Biochemist: The target, a helix-turn-helix domain protein from Bacillaceae, presents oily side chains interspersed with charges. How does a binder cover the former while accommodating the latter?

The target reads: MIKLKSKIGECIETRGLKIKFVADKLGVSREQVGKWKNGKAFPRIDKLFELALLLGVKVDDLYEVIDSSDTIENEEF

The starting 69-residue minibinder reads: SKITAEMLKNPAGQAEVASKIYNALEKGEKGSPEVKEVLEALKELDDEQSEKLQEAFAKFIKEIRKKND

Backbone model:
């Protein structure tokens, strides 16, 4: 079972970017970016890729893989 | 346009796409032909294809982290 811990919030804060700026650049709501930042939701793969490019980070900087046998946020499908 | 639903139907295709995404992010250069190609393909995916790819990508990350060197 694979679980990823989001590091998106840390990456945004380290870069000094505001949620509104990120939302505007990606064409999504501030609420959506907030959910990504807090780990309440995962970006779609295209938005994840755009986010990485905006921040200038590697995939290792956006997610931490958790070796957990619990919690699945996307298992519905 | 290289990423299609056909590629996501089997593990080999899923792994190939995950590798392309990882390599594009590792390069980190905006505007490179490889980066643009991957982004365009990702934007063309429907919701179901995107979810399958996200699962494959998470799996790919786990495999990389497990080898941890």
């Amino acid at each position: 079972m694979i679980k990823l811990k989001s590091k998106i919030g840390e990456c945004i804060e380290t870069r000094g970017l505001k949620i509104k700026f990120v939302a505007d650049k990606l064409g999504v709501s501030r609420e959506q970016v907030g959910k990504w930042k807090n780990g309440k939701a995962f970006p779609r793969i295209d938005k994840l890729f755009e986010l990485a490019l905006l921040l200038g980070v590697k995939v290792d900087d956006l997610y931490e893989v958790i070796d957990s046998s619990d919690t699945i946020e996307n298992e519905e499908f | 346009s290289k990423i299609t639903a056909e590629m996501l139907k089997n593990p080999a295709g899923q792994a190939e796409v995950a590798s392309k995404i990882y390599n594009a992010l590792e390069k980190g250069e905006k505007g490179s032909p490889e980066v643009k190609e991957v982004l365009e393909a990702l934007k063309e995916l429907d919701d179901e294809q995107s979810e399958k790819l996200q699962e494959a990508f998470a799996k790919f990350i786990k495999e990389i982290r497990k080898k941890n060197d």

Structural biologist: It lays helices 2, 3 and 4 against that surface. However plausible, these structures and binding effects are computed, not measured.

Biochemist: Binder K62, in helix 4, touches target I2 and V65. With K62Y, would the complex be more or less stable?

Structural biologist: About equally stable, by prediction. Tyrosine meets the same partners, so its ring apparently adds little over lysine's hydrocarbon stem. K62 stays.

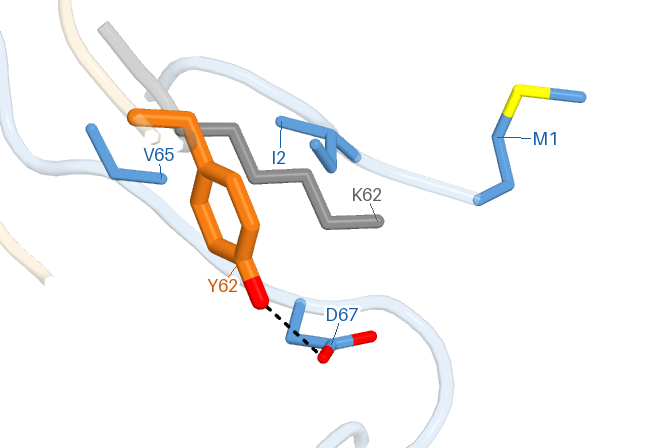
K62Y beside target I2 and V65, with the old side chain gray, the new one orange and target residues blue. Here and below, any dashes link polar atoms that lie close in one sampled model; the description keeps to bonds found in a majority of the models.

Biochemist: Binder E55, also in helix 4, has no lasting target contact. Would E55K compromise the hold?

Structural biologist: Unlikely; the predicted hold tightens. K55 finds no steady partner either, though binder K62 gains a hydrogen bond to the backbone of target I2. The benefit may be indirect. This design becomes the incumbent, the best so far.

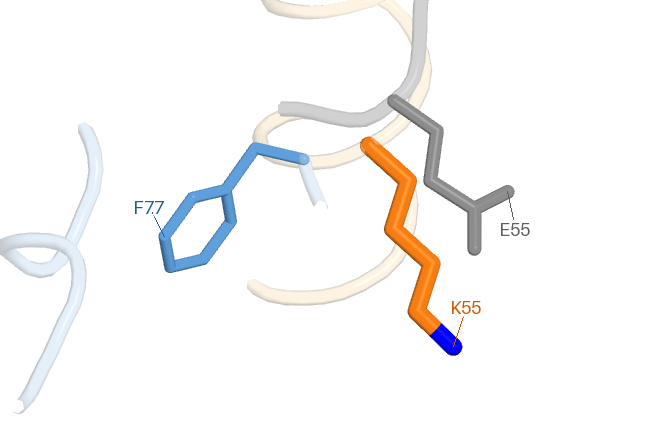
E55K with target F77.

Biochemist: Binder A18, in helix 2, also lacks a steady partner. A18L: keep or toss?

Structural biologist: Keep; predicted binding improves greatly. Leucine reaches target F49, probably burying aromatic surface that alanine cannot. Contacts also shift elsewhere: binder Y22 gains target K58, binder F57 trades target I45 for L4, and binder K62 loses its new hydrogen bond. The incumbent is now A18L/E55K.

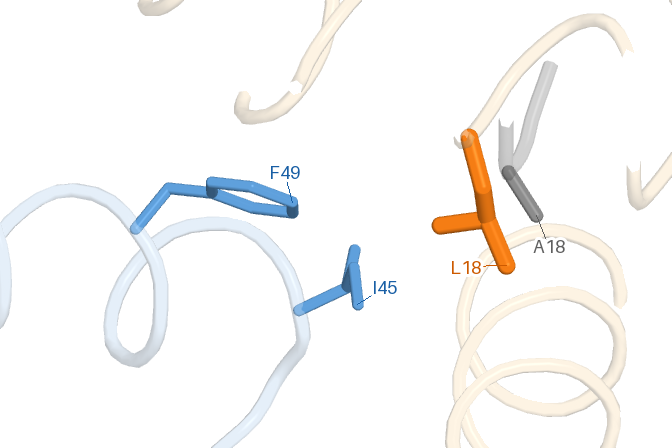
A18L with target I45 and F49.

Biochemist: Binder Q54, in helix 4, lies against target F42, R44 and I45, hydrogen-bonding to the I45 backbone. What is the net effect of Q54K?

Structural biologist: Essentially none is predicted. Lysine touches target F42 and F77, and binder A58 also reaches F77, while the hydrogen bond and binder D47's salt bridge to target R44 disappear. Gains may offset losses. Q54 stays.

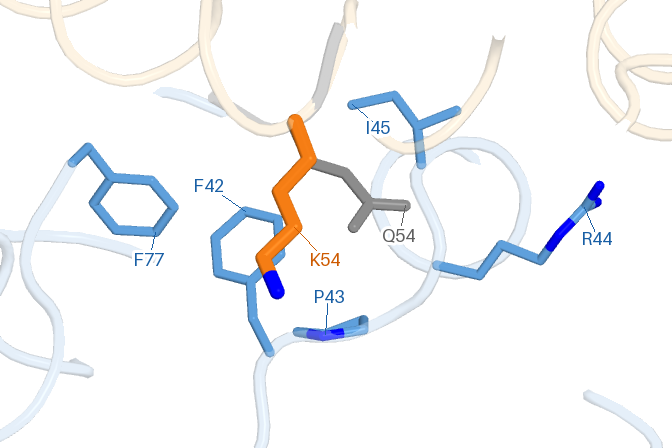
Q54K with target F42, R44, I45 and F77.

Biochemist: Binder S50, in helix 4, rests against target R44. Is binding better or worse after S50E?

Structural biologist: Better, in the model. Glutamate forms a salt bridge with R44 and a hydrogen bond to the backbone of target I45, which presumably outweigh repulsion from nearby target D46. The backbone of binder L42 also bonds to R44. The incumbent becomes A18L/S50E/E55K.

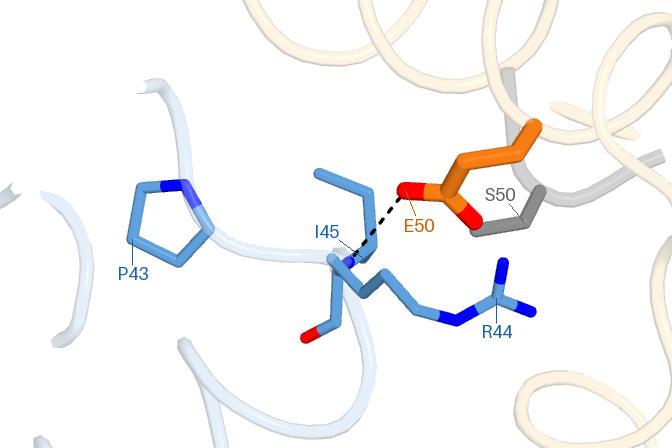
S50E with target P43, R44 and I45.

Biochemist: Binder A58, in helix 4, now touches target I2, L4 and F77. Would A58E make the complex more or less stable?

Structural biologist: Far less stable, by prediction, and no reliable bound arrangement emerges. Glutamate probably forces bulk and charge into a snug, oily spot. A58 stays.

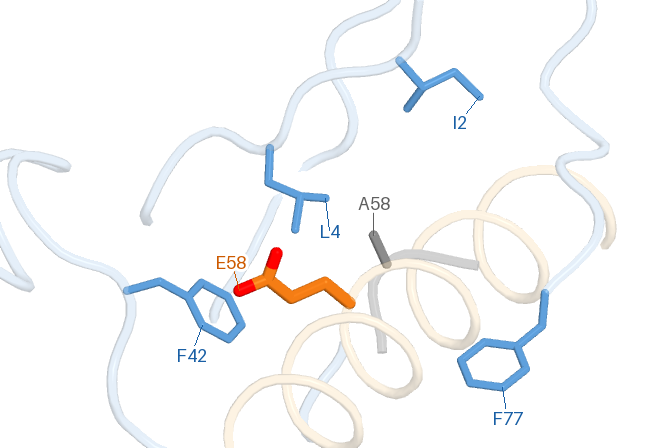
A58E with target I2, L4, F42 and F77.

Biochemist: Binder E50 engages target R44 and the I45 backbone. Would E50R compromise the hold?

Structural biologist: Yes, a severe loss is expected, and the binder's placement becomes uncertain. Arginine would set a positive charge against R44 and remove the hydrogen-bond acceptor, which may explain it. The glutamate stays.

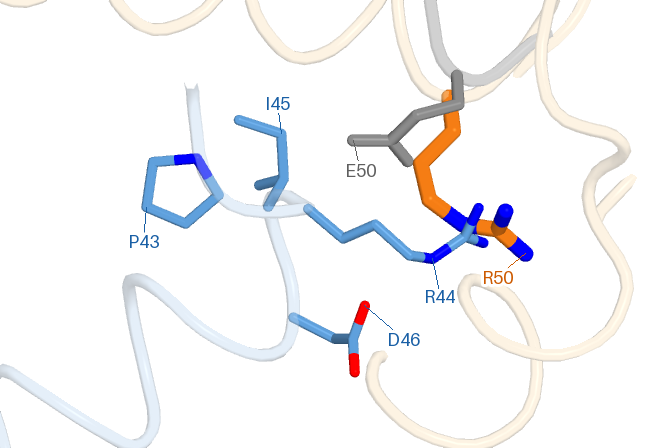
E50R laid onto the earlier design's pose, with target R44, I45 and D46.

Biochemist: Binder F57, in helix 4, contacts target L4, F42, I45, L48 and V59. Keep or toss F57A?

Structural biologist: Either; computed binding is about the same, so the incumbent stands. Alanine retains F42 and I45, while binder I61 picks up target L4 and Y63, and binder K62 bonds to the target's I2 backbone. Those adjustments may compensate for the missing ring.

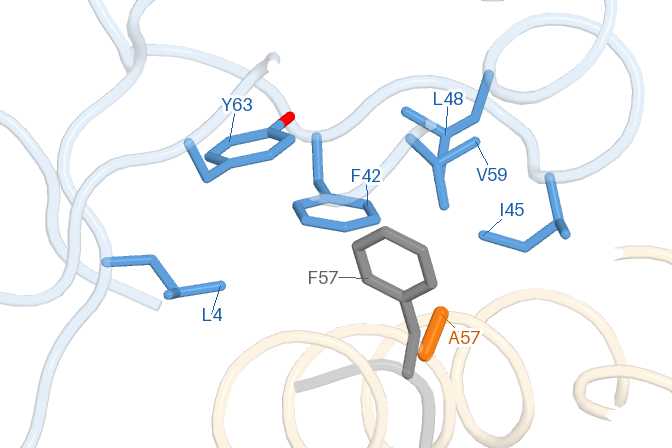
F57A with target L4, F42, I45, L48, V59 and Y63.

Biochemist: Binder A15, in helix 2, makes no persistent target contact. What is the net effect of A15L?

Structural biologist: No net effect is expected. Leucine makes none either, probably because the target is out of reach. A15 stays.

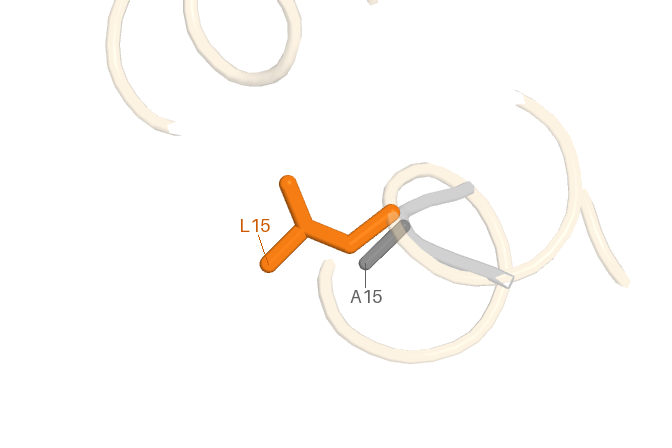
A15L, with no target residue near enough to draw.

Biochemist: In the incumbent, binder K62 touches only target I2. Better or worse after K62I?

Structural biologist: Worse, the prediction suggests, although isoleucine touches both I2 and target V65. The contacts do not explain the loss. Unlike lysine and tyrosine, isoleucine branches at its beta carbon, which might fit this helical position less well. K62 stays.

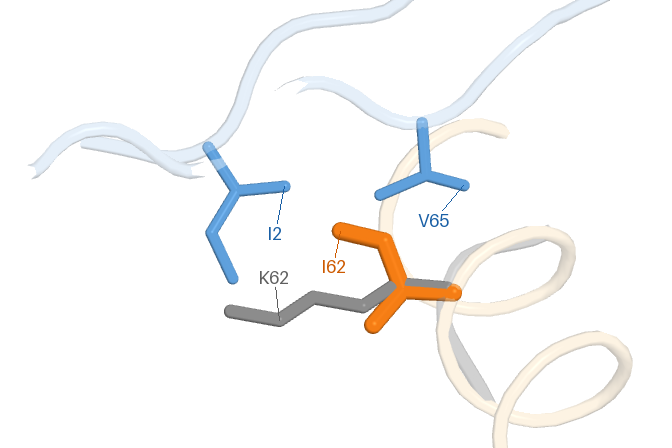
K62I with target I2 and V65.

Biochemist: Binder E50 pairs with target R44 and bonds to the I45 backbone, but sits near target D46. Would E50L leave the complex more or less stable?

Structural biologist: Much less stable in the model, with no trustworthy docking. Leucine removes the like-charge pairing but can form neither polar interaction. Taken with serine and arginine, this suggests the site rewards a carboxylate rather than size. The replacement is dropped.

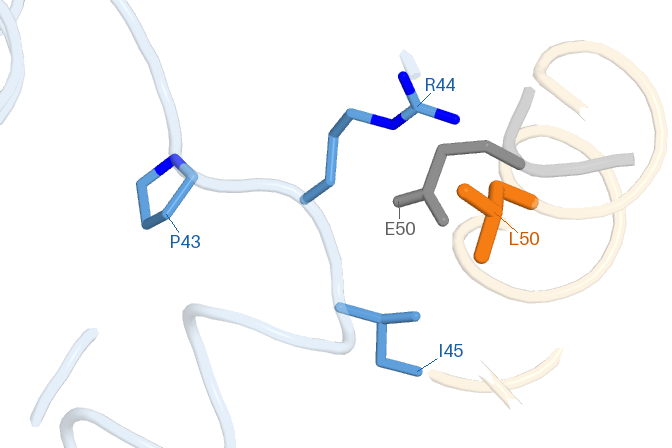
E50L with target P43, R44 and I45.

Biochemist: Binder Q54 now leans on target F42 and I45. Is Q54V likely to compromise the hold?

Structural biologist: Yes, the predicted hold weakens sharply, leaving no dependable complex to inspect. Glutamine and the tolerated lysine are long, flexible and comfortable in helices; short, branched valine may lack the reach or strain the helix. Q54 stays.

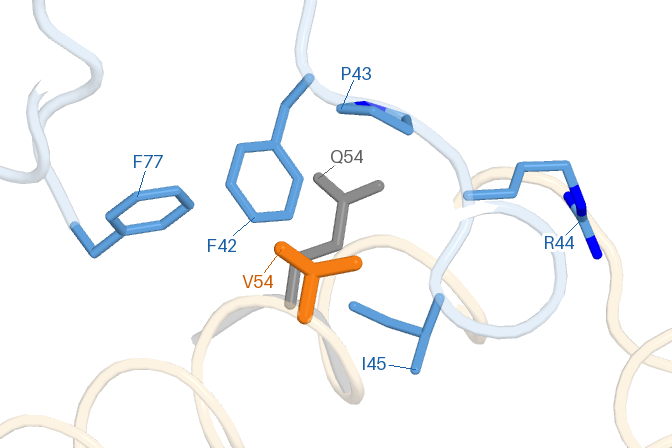
Q54V laid onto the earlier design's pose, with target F42, I45 and F77.

Biochemist: Binder I21, in helix 2, sits against target F49. I21W: keep or toss?

Structural biologist: Toss; modelled binding worsens. Tryptophan still meets F49 but gains no other partner, and its bulk may fit awkwardly beside binder L18.

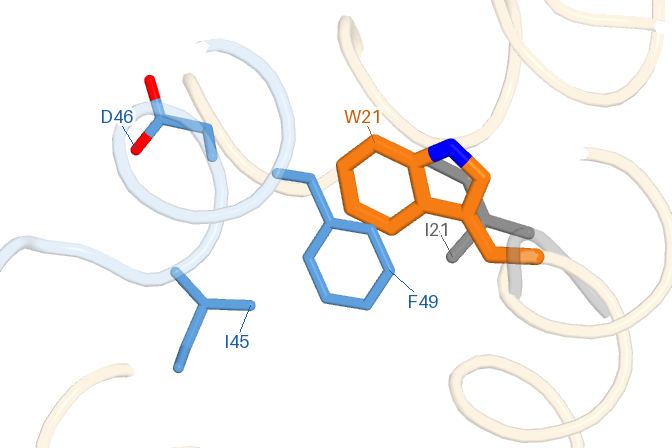
I21W with target I45, D46 and F49.

Biochemist: Back at binder A58, against target I2, L4 and F77, what is the net effect of A58Q?

Structural biologist: A large predicted loss. Glutamine touches target L4 and F42 but gives up I2 and F77, and binder F57 loses L4. Since neutral glutamine suffers as well as glutamate, size is the likely shared problem. Alanine stays.

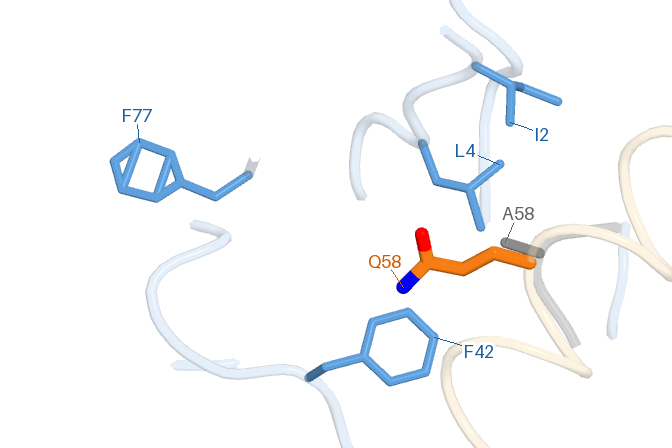
A58Q with target I2, L4, F42 and F77.

Biochemist: Binder L42, in helix 3, touches target I45 and D46, and its backbone hydrogen-bonds to target R44. Better or worse after L42P?

Structural biologist: Far worse, by prediction. Proline keeps only the D46 contact, and a restored salt bridge from binder D47 to R44 does not rescue it. Proline lacks an amide hydrogen and probably distorts the helical turn that faces R44. L42 stays.

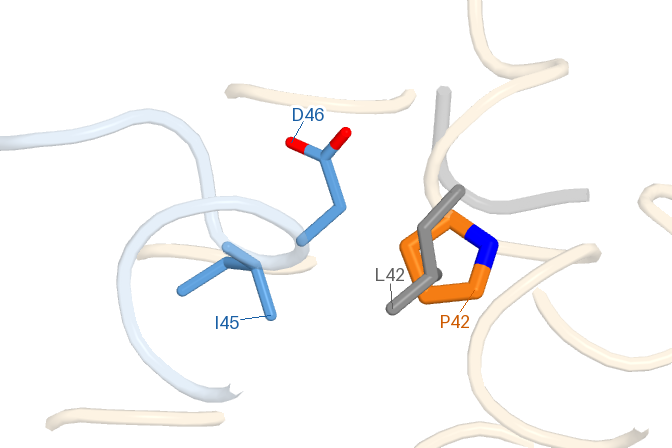
L42P with target I45 and D46.

Biochemist: Binder F57 spans target L4, F42, I45, L48 and V59. With F57G, is the complex more or less stable?

Structural biologist: It is predicted to be far less stable, with no well-defined binding mode. Because alanine is tolerated, losing the ring alone seems an insufficient explanation. Glycine probably loosens helix 4, and it removes the last side-chain carbon available for packing. F57 stays.

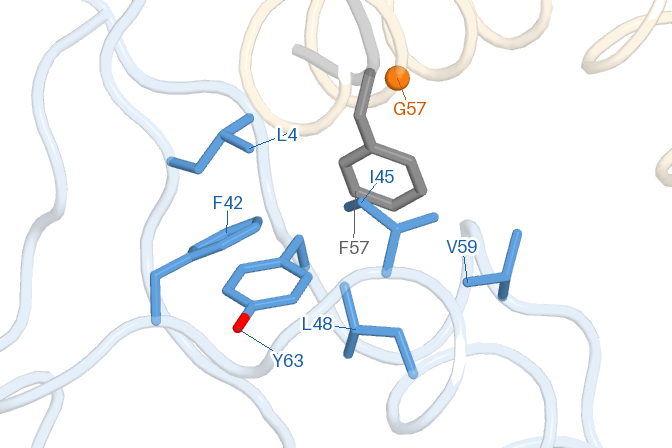
F57G laid onto the earlier design's pose, with target L4, F42, I45, L48 and V59.

Biochemist: Which design comes out best overall?

Structural biologist: A18L/S50E/E55K, which is predicted to bind far better than the start, with a confidently modelled interface.

Its sequence is: SKITAEMLKNPAGQAEVLSKIYNALEKGEKGSPEVKEVLEALKELDDEQEEKLQKAFAKFIKEIRKKND

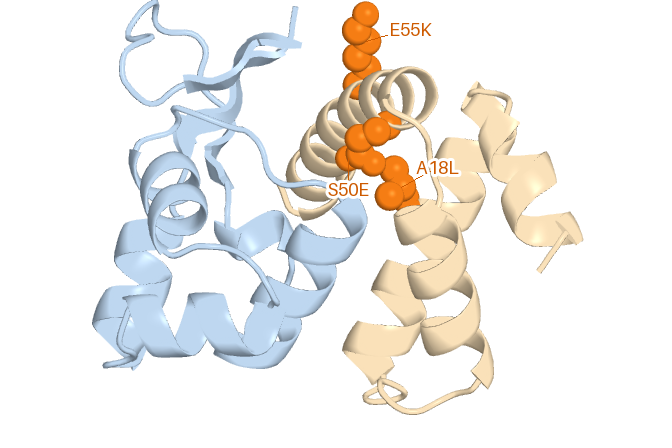
The final complex, with the target pale blue, the binder pale orange and side chains that differ from the start as orange spheres.

Biochemist: So what does this target want from a binder?

Structural biologist: The predictions favor aliphatic cover for target F49, supplied by binder L18, I21 and L25. They favor glutamate at binder position 50, facing target R44 and the I45 backbone, while the backbones of binder L42, K43 and L45 also engage R44.

Along binder helix 4, they favor a long, flexible side chain at 54 and a small one at 58, where alanine fits against target I2, L4 and F77. Binder F57 covers a broad oily patch, though alanine serves about as well, and lysine at binder 55 helps without a steady contact.

In the binder, they argue against tryptophan at 21, proline at 42, arginine or leucine at 50, beta-branched residues at 54 or 62, glycine at 57, and larger polar side chains at 58.